The target is a Rho guanine nucleotide exchange factor from Eubacteriales.

Target sequence: MTKDVLVTISGNQFATDEGAVEVVTTGTYYMKNGKHYVLYEVQSEANGPVTKNRVKFHDGHFEMTKKGEHNGFLSFDRDQKTTNIYQSPAGPLHVDVATSQLDFTEADTEISVKIKYALEINYQFISECEVDFKIRARAAE

Starting nanobody, numbered sequentially along the chain: QVQLQESGGGLVQAGGSLRLSCAASGSIVSSYITTWYRQAPGKQREWVATMFPLGEKKYASSVEGRFTLSRDNAKNTVYLQMNSLKPEDTAVYYCNLFNLWANYWGQGTQVTVSS

All structures and binding effects described here are computed predictions, with no laboratory test behind them.

Round 1 makes L54D+N103Q. In the binder, Leu54 rests on target Ile126, and Asn103 grazes target Glu69 and His70. Incorporating the pair is predicted to leave affinity about the same. Asp54 hydrogen-bonds to target Gln124 and Gln103 to target Thr51, perhaps offsetting the lost hydrophobic contact. The starting design remains the current lead.

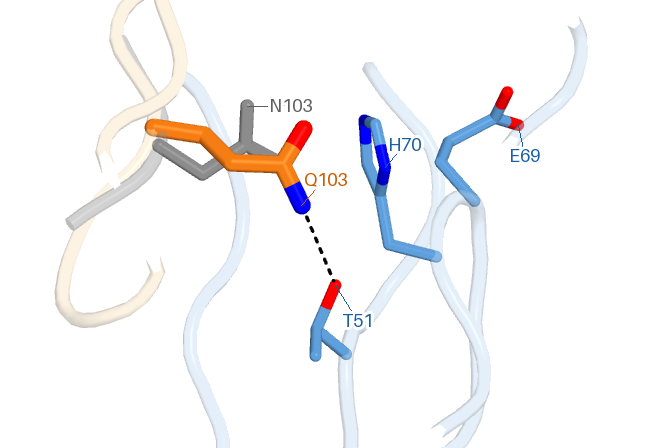
N103Q beside target Thr51, Glu69 and His70, with the old side chain gray, the new one orange and the target's residues blue. Each close-up shows one of several predicted models, with close polar atoms joined by dashes; only those that persist from model to model count as bonds in the text.

Round 2 tries S27Y+W101L. Binder Ser27 brushes target Ala20, while Trp101 in CDR3 sits among target Ile9, Phe62, Met64, Phe76, Ile115 and Val131 and hydrogen-bonds to Tyr117. According to the structural model, the mutations sharply decrease binding. No reliable pose emerges. Leucine probably underfills this hydrophobic pocket and cannot make the hydrogen bond, though Tyr27 may share the blame.

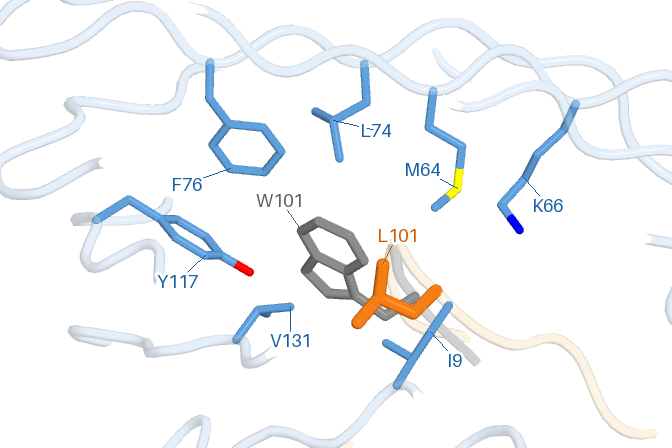
W101L with target Ile9, Met64, Phe76, Tyr117 and Val131.

Round 3 introduces S31Q+F98I, where binder Ser31 touches target Phe14 and Phe98 lies against target Tyr86 and Pro89. Given these mutations, the model expects essentially unaltered binding. Gln31 hydrogen-bonds to target Ser127, and Ile98 keeps both of phenylalanine's partners and adds His70. An aliphatic side chain apparently covers this patch adequately.

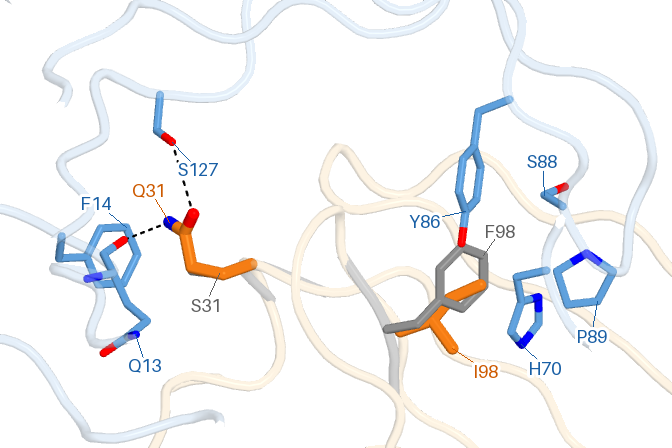
S31Q+F98I with target Phe14, His70, Tyr86, Pro89 and Ser127.

Round 4 pairs Y32M+W101D. Binder Tyr32 has no consistent partner, and Trp101 fills the hydrophobic pocket. When both mutations go into the binder, predicted affinity falls steeply. The model again cannot place the nanobody with confidence. Burying a small charged group among nonpolar side chains is costly, so Asp101 is the likelier cause.

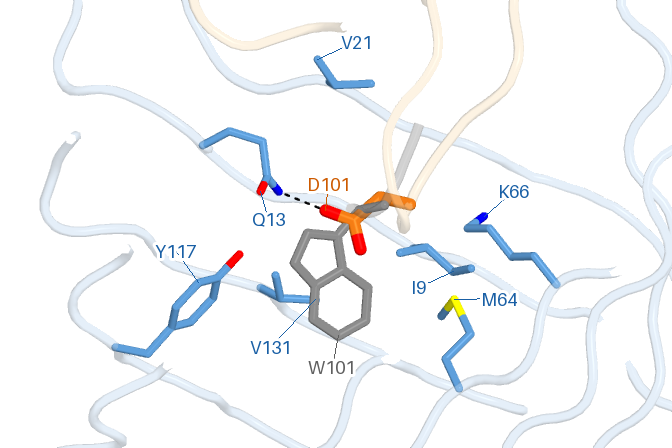
W101D with target Ile9, Val21, Met64, Tyr117 and Val131.

Round 5 tests I28T+F52Y. Binder Ile28 skims target Thr16, and Phe52 in CDR2 leans on target Ala90 and Leu93. The computed consequence is that binding holds. Thr28 grazes target Ala20, and Tyr52 only brushes target Leu93, Ile121, Asn122 and Ile126. Framework Trp47 loses target Pro89 and Ala90 while binder Trp105 picks up Pro89, suggesting that contacts shift without net gain.

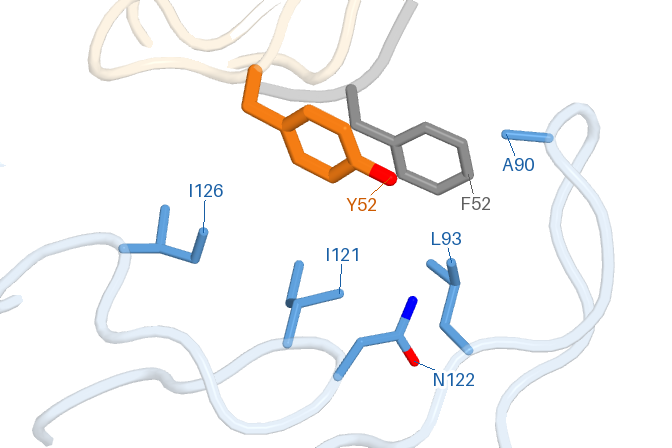
F52Y with target Ala90, Leu93, Ile121, Asn122 and Ile126.

Round 6 makes S27T+P53R. Binder Ser27 is in slight contact with target Ala20, and Pro53 rests on target Ile126. This variant is predicted to perform worse than the current lead. Thr27 stays peripheral, while Arg53 keeps Ile126 and hydrogen-bonds to target Gln13 and Ser127. However, binder Trp47 loses target Pro89 and Ala90, and Phe52 loses target Leu93. Round 5 tolerated similar losses, so the contacts do not fully explain the decline.

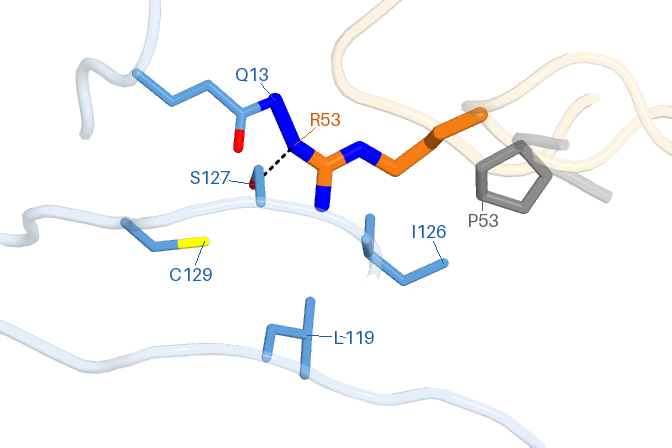
P53R with target Gln13, Leu119, Ile126 and Ser127.

Round 7 combines P53V+N103E, replacing the binder proline on target Ile126 and the asparagine near target Glu69 and His70. Incorporating them is predicted to boost affinity. Val53 meets target Phe14, and Glu103 hydrogen-bonds to target Thr51 and His70. A compact hydrophobe and a longer hydrogen-bond acceptor plausibly suit these sites, though their contributions cannot be separated. Both mutations carry forward in the new lead.

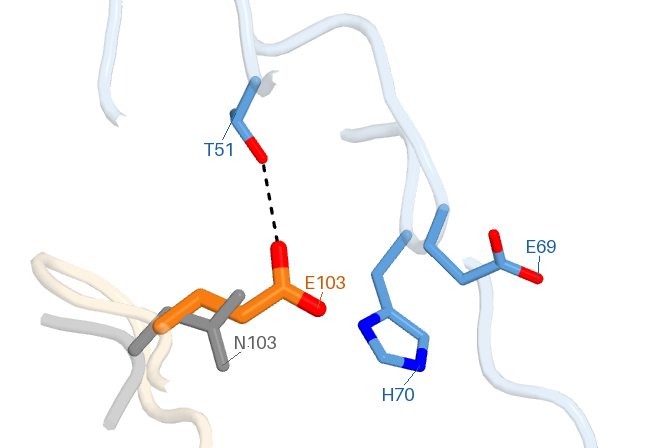
N103E with target Thr51, Glu69 and His70.

Round 8 alters CDR1 with I28V+S31G. Binder Ile28 lightly touches target Gly19 and Ala20, and Ser31 contacts target Phe14. According to the model, binding is largely unaffected. Val28 settles against target Glu18, while Gly31 just reaches target Gln13. Neither original side chain seems to contribute much.

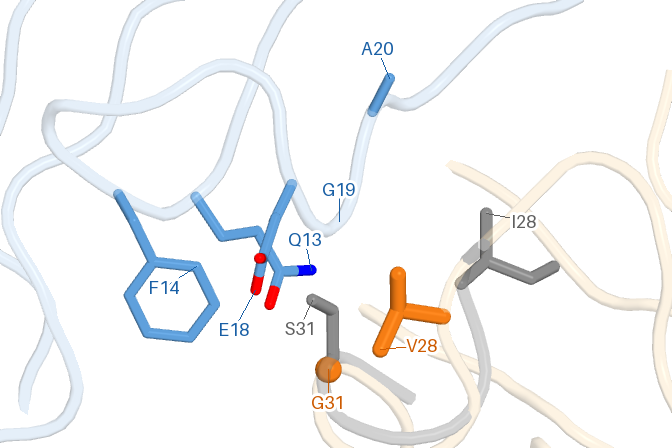
I28V+S31G with target Gln13, Phe14, Glu18, Gly19 and Ala20.

Round 9 tries F98W+L100Q. In the current lead, Phe98 contacts target His70, Tyr86 and Leu93, and Leu100 contacts target Leu74, Val95 and Leu119. Given this pair, the model expects similar binding. Trp98 adds target Ser88 and a hydrogen bond to His70, while Gln100 retains leucine's partners and adds target Tyr86. A polar amide in hydrophobic surroundings may cancel a gain from the larger ring, or both mutations may be neutral.

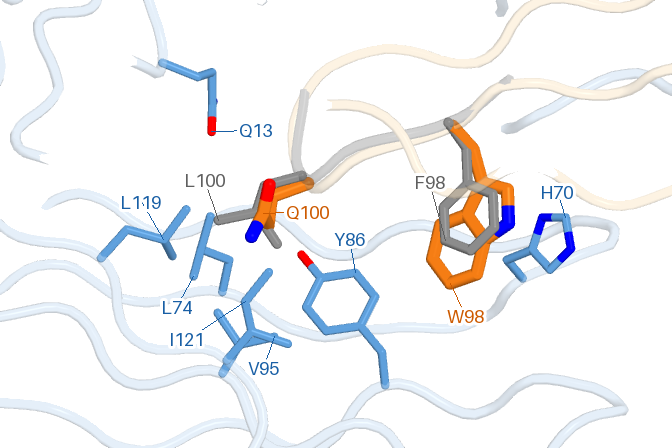
F98W+L100Q with target His70, Leu74, Tyr86, Val95 and Leu119.

Round 10 applies F98M+L100P to the same binder residues, which lie on the target's His70/Tyr86/Leu93 and Leu74/Val95/Leu119 patches. With these in place, predicted affinity falls. Met98 reaches only target His70 and Ser88. Pro100 keeps target Leu74 and has a backbone hydrogen bond to target Lys66, while binder Glu103 loses target Thr51. Reduced hydrophobic coverage is a likely cause, and proline may also distort CDR3.

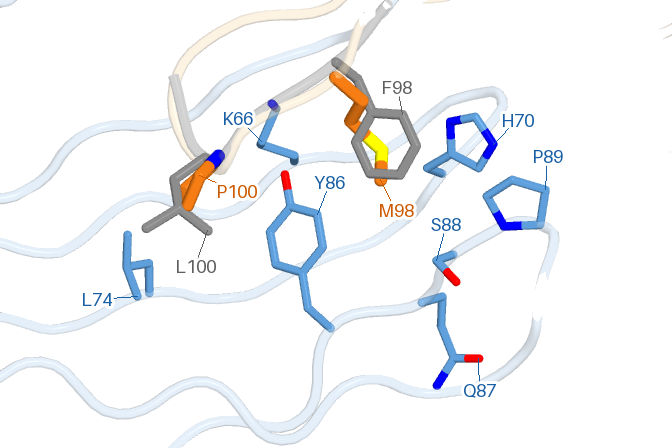
F98M+L100P with target Lys66, His70, Leu74, Tyr86 and Ser88.

Round 11 introduces F52Y+Y104F. Binder Phe52 sits on target Ala90 and Leu93, and Tyr104 hydrogen-bonds to the backbone of target Glu22. The modelled result is little change in binding. Tyr52 again makes only light contact, and Phe104 merely brushes target Glu22 and Ser44. The lost bond seems dispensable, or is offset by a new one from binder Tyr37 to the backbone of target Pro89.

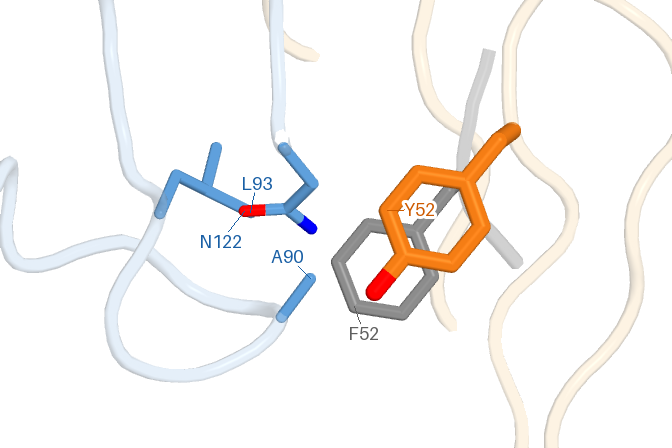
F52Y with target Ala90, Leu93 and Asn122.

Round 12 tests I33F+F98W. Binder Ile33 just reaches target Leu93, and Phe98 lies against target His70, Tyr86 and Leu93. This variant is predicted to outperform the current lead. Phe33 presses on target Leu93 and Ile121, and Trp98 adds target Ser88, although binder Glu103 loses its bond to His70. The larger rings probably cover the surface around Leu93 more fully. Trp98 brought no net gain alongside Gln100, so Phe33 may matter, but neither is tested alone. Both join the lead.

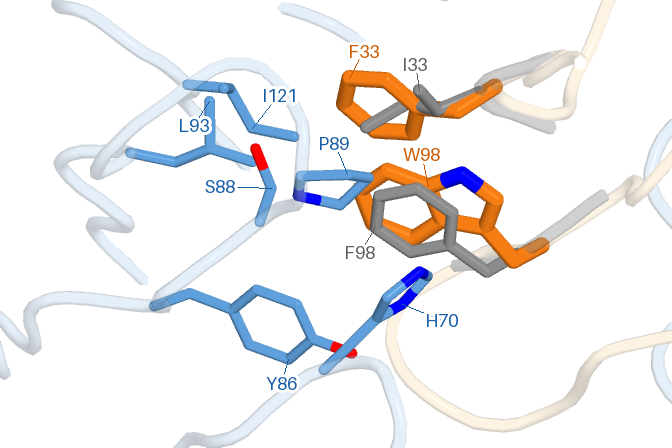
I33F+F98W with target His70, Tyr86, Ser88, Leu93 and Ile121.

Round 13 makes F33P+L54V. Binder Phe33 covers target Leu93 and Ile121, and Leu54 contacts target Gln124 and Ile126. Incorporating these mutations is predicted to reduce affinity greatly. Pro33 has no stable partner, and Val54 keeps only Gln124. Since aspartate at binder position 54 was tolerated in round 1, the likelier problem is proline, which removes the ring and may reshape CDR1.

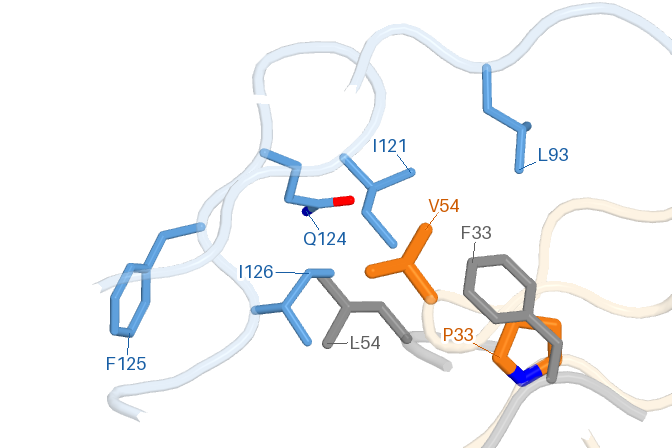
F33P+L54V with target Leu93, Ile121, Gln124 and Ile126.

Round 14 pairs S31R+F52M. Binder Ser31 now skirts target Gln13, Glu18 and Gly19, while Phe52 rests on target Ala90 and Leu93. According to the model, binding stays about level. Arg31 lies along target Phe14 and Thr16, and Met52 only grazes target Leu93 and Asn122. Close packing at binder position 52 appears to be optional.

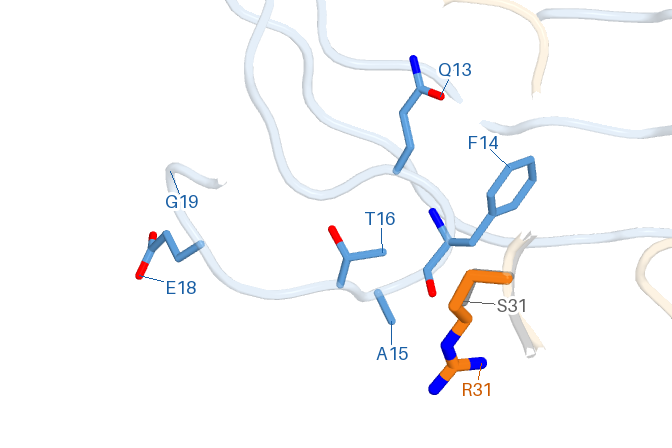
S31R with target Gln13, Phe14, Thr16, Glu18 and Gly19.

Round 15 tries T35W+W101Y. Binder Thr35 touches target Pro89, and Trp101 occupies its pocket, bonded to target Tyr117. Given these mutations, the model expects roughly unaltered binding. Trp35 spreads across target His70, Ser88, Pro89 and Ala90. Tyr101 keeps target Ile9, Met64 and Val131, loses Val21, Phe62 and Phe76, and hydrogen-bonds to Glu22 instead of Tyr117. Another large aromatic can evidently serve here, though Trp35 may be compensating for a poorer fit.

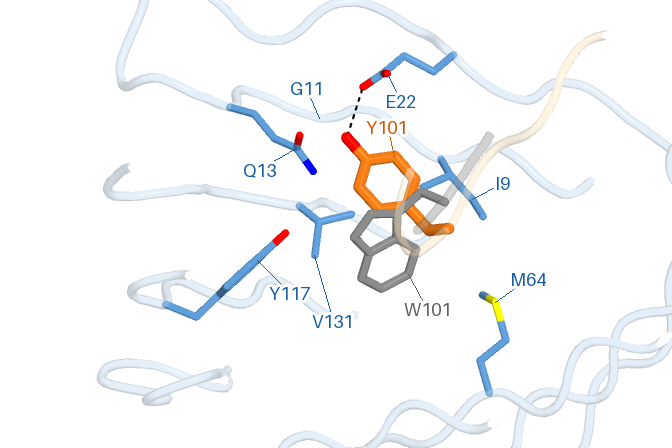
W101Y with target Ile9, Glu22, Met64, Tyr117 and Val131.

Round 16 introduces S31K+Y104H. Binder Ser31 brushes target Gln13, Glu18 and Gly19, and Tyr104 bonds to the backbone of target Glu22. When the pair goes into the binder, predicted affinity holds. Lys31 forms a salt bridge with Glu22, and His104 hydrogen-bonds to the same residue. Such polar contacts may do little more than replace interactions with water.

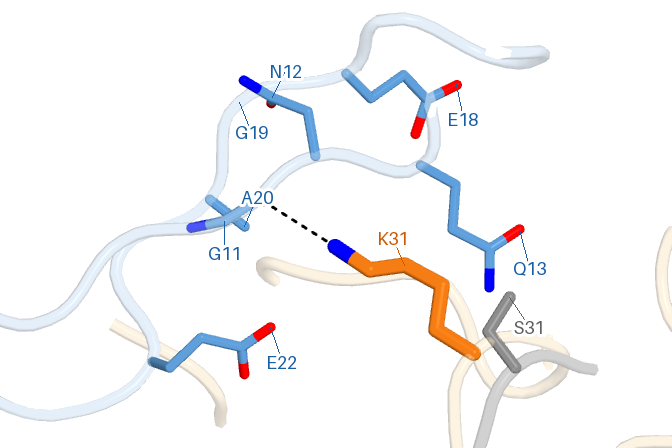
S31K with target Gln13, Glu18, Gly19 and Glu22.

The best design overall is the round 12 lead, carrying I33F+P53V+F98W+N103E. It is predicted to bind far better than the start, with a confidently modelled interface.

Final sequence: QVQLQESGGGLVQAGGSLRLSCAASGSIVSSYFTTWYRQAPGKQREWVATMFVLGEKKYASSVEGRFTLSRDNAKNTVYLQMNSLKPEDTAVYYCNLWNLWAEYWGQGTQVTVSS

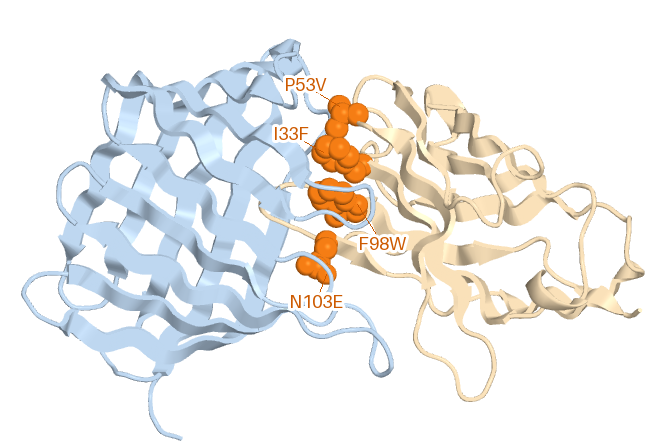
The whole final complex, with the target pale blue, the binder pale orange and side chains that differ from the start as orange spheres.

The predictions favor, above all, a large aromatic at binder position 101. Tryptophan contacts target Ile9, Val21, Phe62, Met64, Phe76 and Val131 and bonds to Tyr117, while tyrosine is tolerated alongside Trp35. They also favor broad hydrophobic coverage nearby, with binder Phe33 on target Leu93 and Ile121, Trp98 on target His70, Tyr86, Ser88 and Leu93, and Leu100 on target Leu74 and Tyr86. Binder Thr35, Tyr37, Trp47, Thr50 and Phe52 surround the target's Pro89–Ala90 loop.

At the margins, the favored combination is a small hydrophobe at binder position 53 and a glutamate at 103 that reaches target Thr51. Binder positions 28, 31, 52 and 104 accept varied side chains, and extra polar contacts there bring no clear predicted gain. The predictions argue against leucine or aspartate at binder position 101, proline at 33 or 100, and arginine at 53, although each of these is seen only alongside a second mutation.